# Editing a nanobody against ribosomal protein eL14

The starting design was a 124-residue nanobody set against a strand and a helical surface of its target, the large ribosomal subunit protein eL14 from Methanococcus maripaludis.

Target sequence: MAAIEVGRVCIKTLGREAGNTCVIVEVLDKNFVVIDGSVKRRRCNLKHVEPTDKKVDLEKAASTEEVKLALDAAGLL

Starting nanobody: QVQLVESGGGMVQPGGSLRLSCAASGFTFSTYVMSWVRRAPGKGPEWVSTIRQDAGRTSYADSVKGRFTISRDNAKNTLYLQMNSLKPEDTALYYCTALSETLENGTTIIRLYWGQGTQVTVSS

Structure prediction before any mutation:
């Protein structure tokens, strides 16, 4: 099972941005994270993302631009 | 340790040309996807161009297509950006970046490395 952690690449599974690739940038508690990437940076319930087997090695306080550049360079859009 | 050192920036008039270089060390250069990213004054980073490991696949931002050419020399561990027909809006700090993907315990770890940047200024 892919761990829920900062840097984990996920697919958003619910809402208008469903299907979009995102990265966990902060773990808030057992149910909530902050995501960014091909989604607007926001708090998100873990039930609404599907973790992948990919992780971005993010520096602390990574900006939205850094997250998007890493995903784009990796071909993950 | 990964090191990326850009050079070749400078001041040039509109319509002029520059060639940027990025000397890479501390990793197996030929296995990395390489990119140029620029940051204009007061703006966030803008992707410019990417070249795949074998130099056979390149891509460019629409704003630079037809004017810029990315290339790499894997024998010299060097990335290049040939910039022609330069415009004032090309003024920026240009960064070399390298992307690695490593497999660690079933997880693909993606790391993006940056150089220090080289300044390009296009003005009359």
């Amino acid at each position: 099972m892919a761990a829920i952690e900062v840097g984990r690449v996920c697919i958003k599974t619910l809402g208008r941005e469903a299907g979009n690739t995102c990265v966990i940038v902060e773990v808030l508690d057992k149910n909530f994270v902050v995501i960014d990437g091909s989604v607007k940076r926001r708090r998100c319930n873990l039930k609404h993302v599907e973790p992948t087997d990919k992780k971005v090695d993010l520096e602390k306080a990574a900006s939205t631009e850094e997250v998007k550049l890493a995903l784009d360079a990796a071909g993950l859009l | 340790q990964v090191q990326l050192v850009e050079s070749g920036g400078g001041m040039v008039q509109p319509g002029g040309s520059l060639r940027l270089s990025c000397a890479a060390s501390g990793f197996t250069f030929s296995t990395y996807v390489m990119s140029w990213v620029r940051r204009a004054p007061g703006k966030g980073p803008e992707w410019v161009s990417t070249i795949r490991q074998d130099a056979g696949r390149t891509s460019y931002a629409d704003s630079v297509k037809g004017r810029f050419t990315i290339s790499r020399d894997n024998a010299k561990n060097t990335l290049y950006l040939q910039m022609n027909s330069l415009k004032p809006e090309d003024t920026a700090l240009y960064y070399c970046t390298a992307l690695s993907e490593t497999l660690e315990n079933g997880t693909t770890i993606i790391r993006l490395y940056w150089g220090q940047g080289t300044q390009v200024t296009v003005s009359s």

Residues are numbered sequentially along each chain, without an antibody numbering scheme. Every structure here, like every gain, loss or tie, is a computational estimate rather than a measurement.

The nanobody's CDR3 loop ran alongside the target strand. Its T108 made backbone hydrogen bonds with target D53 and K55, and its I110 did the same with K55 and D57 while packing against V56 and A74. Binder I109 rested on target K55, and binder R111 formed a salt bridge with target D57.

On the helical surface, binder L99 covered target A73 and A74, while binder V37, P45, L112 and W114 gathered around target L69.

## 1. R52Y

In silico, R52Y left affinity for the target about the same. The arginine, in CDR2, had only grazed target A73, and the tyrosine found no lasting contact. Neither appeared to contribute much in this setting, and the starting design remained the running best.

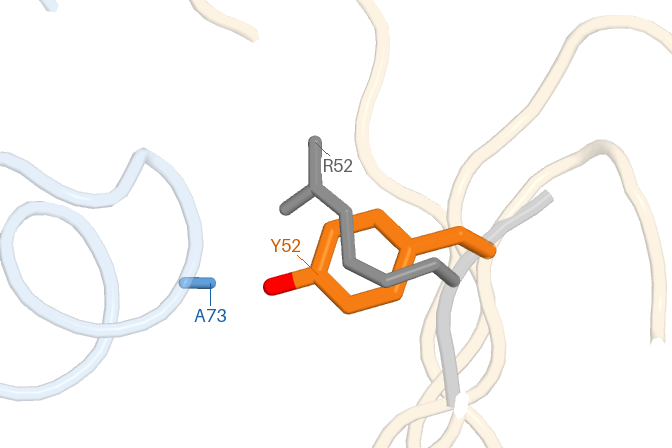
Binder edit R52Y near target A73, with the old side chain in gray, the new one in orange and the target residue in blue. Throughout, dashed lines are the polar contacts of just the one model drawn; the text goes by what most predictions agree on, which may be fewer bonds.

## 2. E101H

Following E101H, the complex was predicted to be less stable. Glutamate and histidine at this CDR3 position both just brushed target A74, so the contacts did not explain the decline. The edit was dropped.

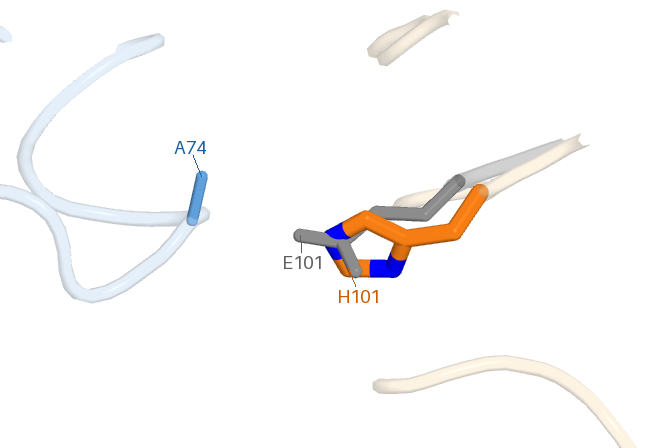
Binder edit E101H beside target A74.

## 3. L99Y/T107Q

Predicted binding under L99Y/T107Q was roughly preserved. In CDR3, Y99 covered target A73 and A74 as leucine had. Q107 hydrogen-bonded to target R8, which threonine had scarcely reached.

Elsewhere, binder R39 gained a salt bridge with target E65, while binder V37 and P45 lost their packing against L69 and E65, respectively. Gains and losses may have cancelled, and neither edit was kept.

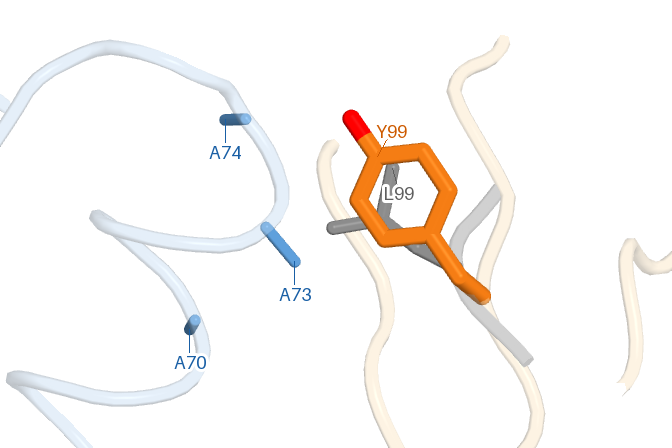
Binder edit L99Y with target A70, A73 and A74.

## 4. L99V/T107E/L112I

In silico, L99V/T107E/L112I raised affinity for the target. The smaller V99 held on to target A73 but gave up A74. E107 replaced threonine's glancing contacts with a salt bridge to target R8, despite lying near the like-charged target E5. I112 spread across target E66, L69 and A70, where leucine had met only L69.

Binder V33, R52 and T97 also gained contacts with the helical surface, although W114 lost target L69. Charge pairing and a closer fit plausibly helped, but no edit could be credited alone. This variant became the running best.

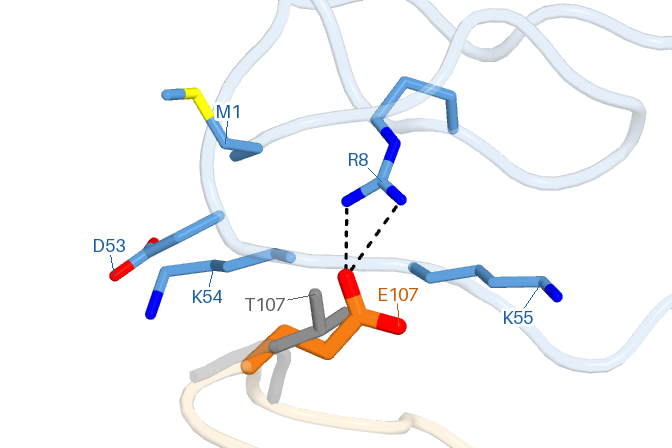
Binder edit T107E with target R8, D53, K54 and K55.

## 5. R52N/E101Y/I112K

Following R52N/E101Y/I112K, the modelled complex was far less stable. Beforehand, binder R52 had bonded with target D72 and A73, E101 had rested on A74, and I112 had covered E66, L69 and A70.

The variant could not be placed reliably on the target, leaving its contacts unknown. Putting a charged lysine against a largely nonpolar patch was one possible cause. All three edits were discarded.

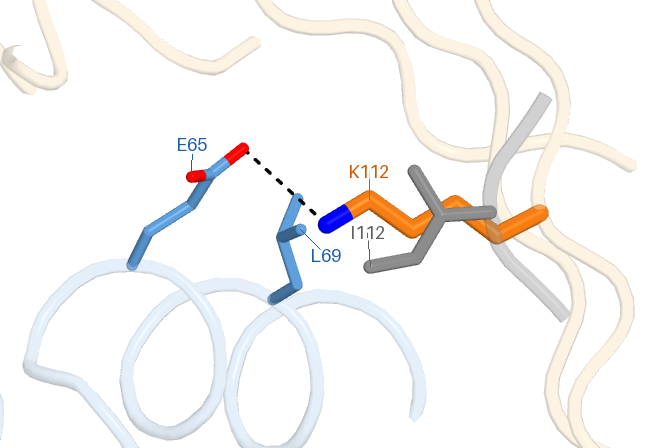
Binder edit I112K near target E65 and L69, with the old binder laid onto the new pose.

## 6. R52Y/E101L

Predicted binding under R52Y/E101L was improved. Binder R52 had made a salt bridge with target D72 and hydrogen bonds to the nearby backbone; Y52 both hydrogen-bonded to D72 and packed against it. L101 kept glutamate's contact with target A74, offering a nonpolar partner for the alanine's methyl group.

R52Y alone had been neutral in the starting design, so the gain could have come from leucine, from tyrosine's altered surroundings, or from both. The pair joined the running best.

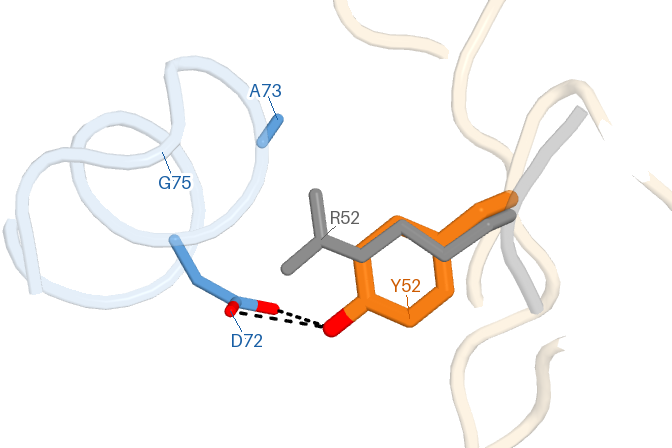
Binder edit R52Y with target D72, A73 and G75.

## 7. T97I/I109E/I110E

In silico, T97I/I109E/I110E lowered affinity sharply. In the running best, binder T97 had touched target L69, I109 had lain against K55, and I110 had nestled among V56, A70 and A74.

No trustworthy arrangement emerged for the variant. Burying a glutamate at position 110 would probably be costly, though the other edits may have shared the blame. None was kept.

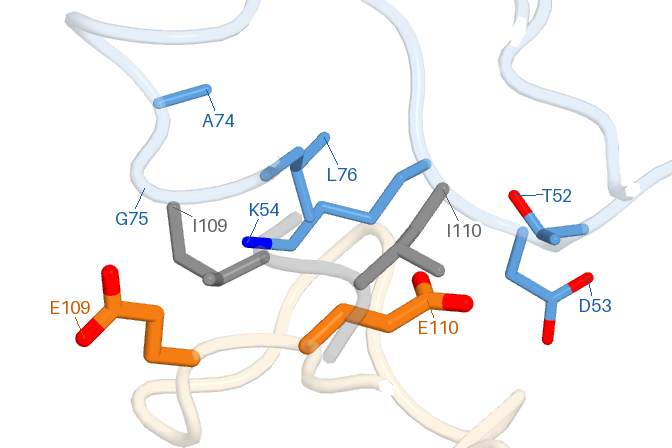
Binder edits I109E/I110E near target D53, K54, A74 and L76, with the old binder laid onto the new pose.

## 8. Y52R/I110F

Following Y52R/I110F, the complex was predicted to be much less stable. R52 exchanged tyrosine's packing on target D72 for hydrogen bonds to the backbone of D72 and A73. F110 kept the strand pairing and its contacts with target V56 and A74, but touched K54 instead of A70.

Binder L101 also lost target A74, and I112 lost E66. The bulky ring may have nudged CDR3 out of place, although its effect was not isolated. The running best stood.

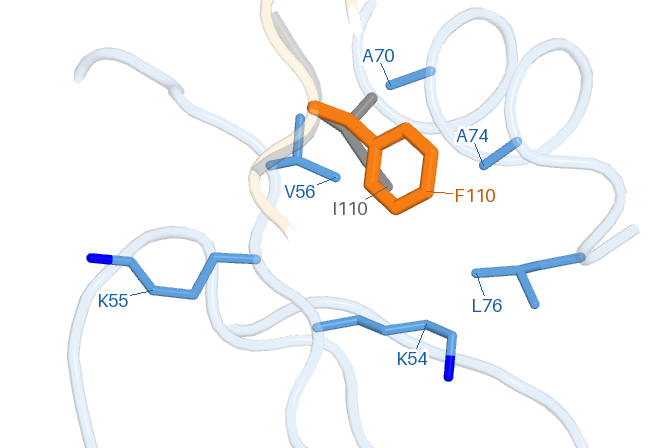
Binder edit I110F among target K54, V56, A70 and A74.

## 9. S100G

Computed binding under S100G was improved. Neither serine nor glycine at this CDR3 position made a persistent target contact, but framework W114 regained its packing against target L69.

Glycine allows backbone angles that other residues resist, so it may have let the loop settle more comfortably. The edit was carried forward.

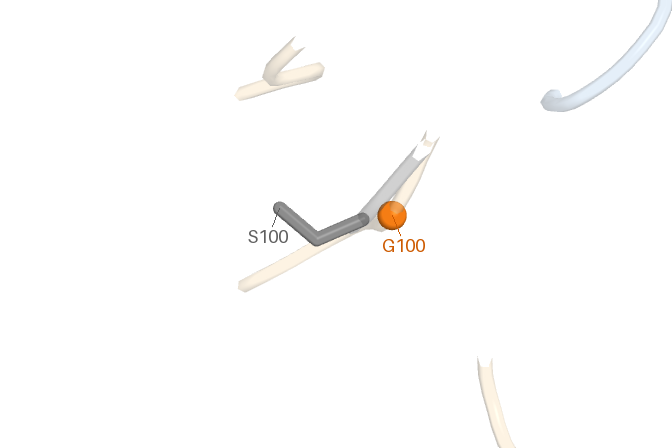
Binder edit S100G, with no target residue close enough to draw.

## 10. Y52R/E107D/I112L

In silico, Y52R/E107D/I112L lowered affinity for the target. R52 formed a salt bridge with target D72 in place of tyrosine's packing, and the shorter D107 still paired with target R8, though close to the negative E5. L112 touched target L69 where isoleucine had covered E66 and A70.

Binder L101 and W114 lost target A74 and L69, respectively. Salt bridges apparently could not make up for the altered packing, and the edits were dropped.

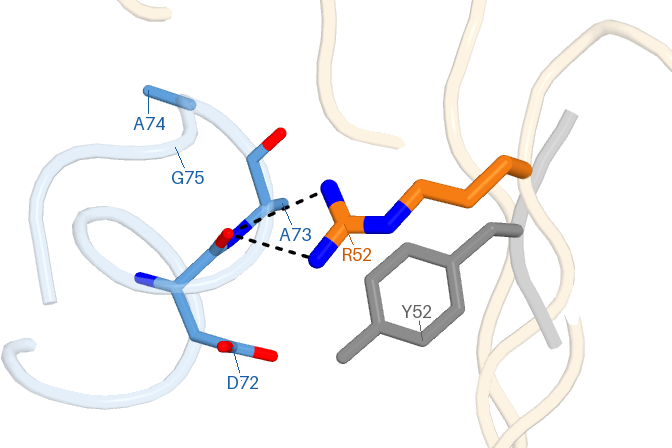
Binder edit Y52R with target D72, A73, A74 and G75.

## 11. V99W/E107Q/T108I

Following V99W/E107Q/T108I, the modelled complex was far less stable. W99 added target A70 to valine's contacts with L69 and A73. Q107 reduced the salt bridge with target R8 to a hydrogen bond, while I108 kept threonine's backbone bonds and its packing on target K54.

Binder P45, L101 and I112 each lost contact with part of the helical surface. Crowding by tryptophan and the missing charge pair were both plausible causes. The variant was set aside.

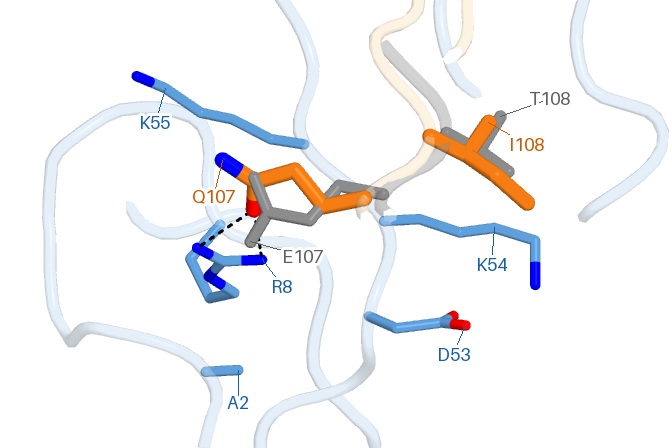
Binder edits E107Q/T108I with target R8, D53, K54 and K55.

## 12. L101E/R111H

Predicted binding under L101E/R111H was impaired. E101 only skimmed target A74, where leucine had packed, and H111 hardly reached target D57, arginine's salt-bridge partner.

Histidine is shorter than arginine and mostly uncharged, which probably explained the lost bridge. Either weakened contact could have mattered, and neither edit was retained.

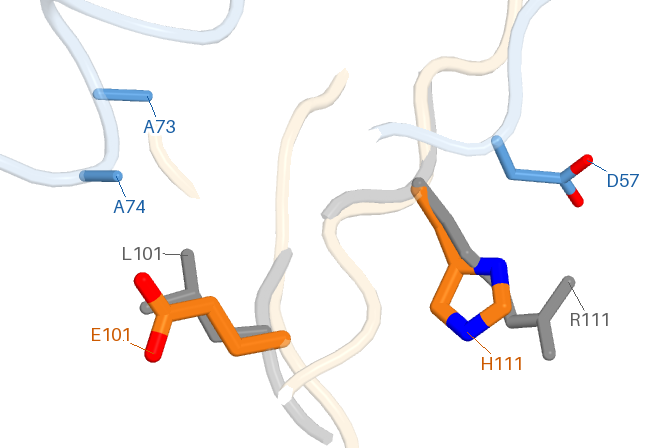
Binder edits L101E/R111H with target D57, A73 and A74.

## 13. G106K/T108Y/I109K

In silico, G106K/T108Y/I109K greatly lowered affinity. K106 lost glycine's faint contact with target D53. Y108 preserved the backbone bonds and added packing on D53, but K109 only grazed target K55, against which isoleucine had rested.

Placing a lysine beside another lysine may have traded packing for repulsion. Binder L101 also came away from target A74. The running best was unchanged.

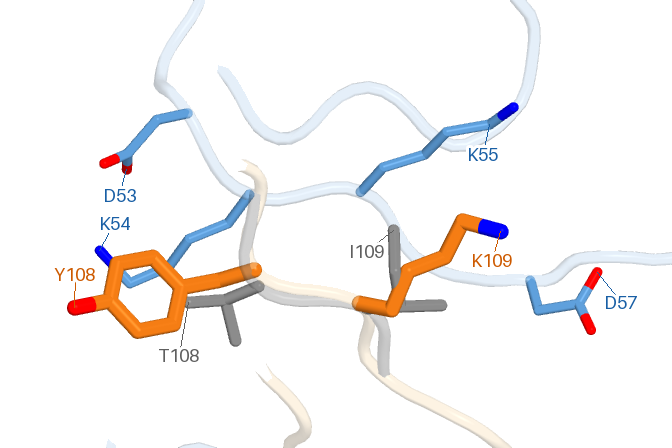
Binder edits T108Y/I109K with target D53, K54, K55 and D57.

## 14. Y52K/I112M

Following Y52K/I112M, the complex was predicted to be less stable. K52 lost tyrosine's hydrogen bond and packing with target D72. M112 met target L69 instead of E66 and A70, much as leucine had, and binder L101 and W114 lost their packing on the helical surface.

These flexible side chains may have held that surface less well than the stiffer ones they replaced. Both edits were dropped.

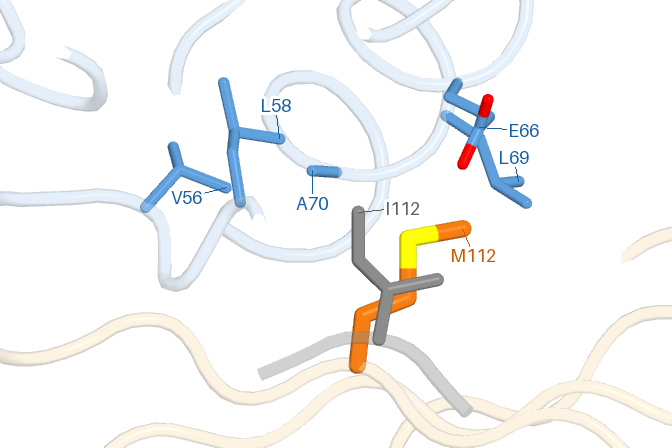
Binder edit I112M with target V56, L58, E66, L69 and A70.

## 15. A55P

Computed binding under A55P was essentially preserved. Neither alanine nor proline at this CDR2 position engaged the target steadily. Binder P45 and W114 lost contact with target E65 and L69, respectively, at no evident cost. The edit was not adopted.

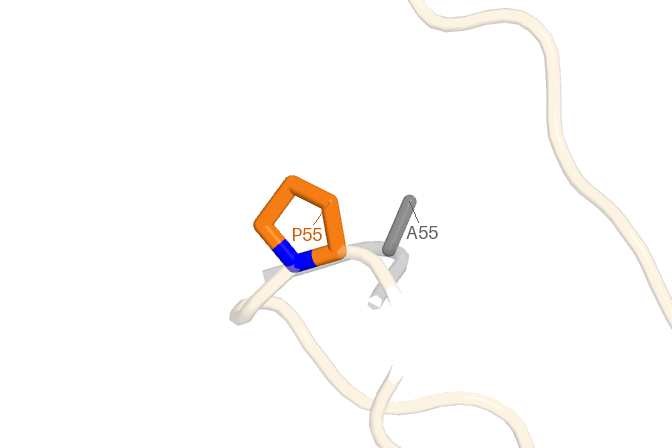
Binder edit A55P, with no target residue close enough to draw.

## What eL14 wants from a binder

The best design overall was variant 9, carrying R52Y/L99V/S100G/E101L/T107E/L112I. It was predicted to bind far better than the start, with a confidently modelled interface.

Final nanobody: QVQLVESGGGMVQPGGSLRLSCAASGFTFSTYVMSWVRRAPGKGPEWVSTIYQDAGRTSYADSVKGRFTISRDNAKNTLYLQMNSLKPEDTALYYCTAVGLTLENGETIIRIYWGQGTQVTVSS

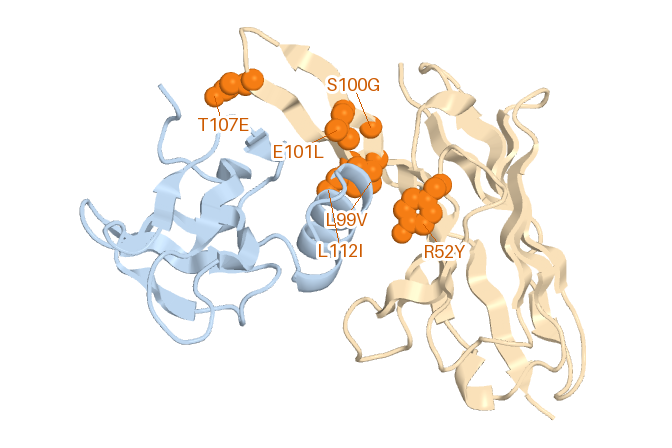
The final complex, with the target in pale blue, the binder in pale orange and side chains that differ from the start as orange spheres.

Along the target strand, the predictions favored backbone pairing through binder T108 and I110, with isoleucines at 109 and 110 supplying nonpolar packing. Complementary charges flanked this stretch: binder E107 for target R8, and binder R111 for target D57.

On the helical surface, they favored modestly sized hydrophobic side chains, with binder V99, L101 and I112 covering target L69, A70, A73 and A74, supported by framework V37 and W114. Tyrosine at binder position 52 suited target D72 in the later designs, and glycine at 100 helped without a steady contact of its own.

The predictions disfavored variants that put charges at binder positions 109, 110 or 112, introduced F110 or W99, or gave up the flanking salt bridges. Those edits all came in combinations, so each warning is an inference, and size alone was no rule, since Y99 was tolerated in an early variant.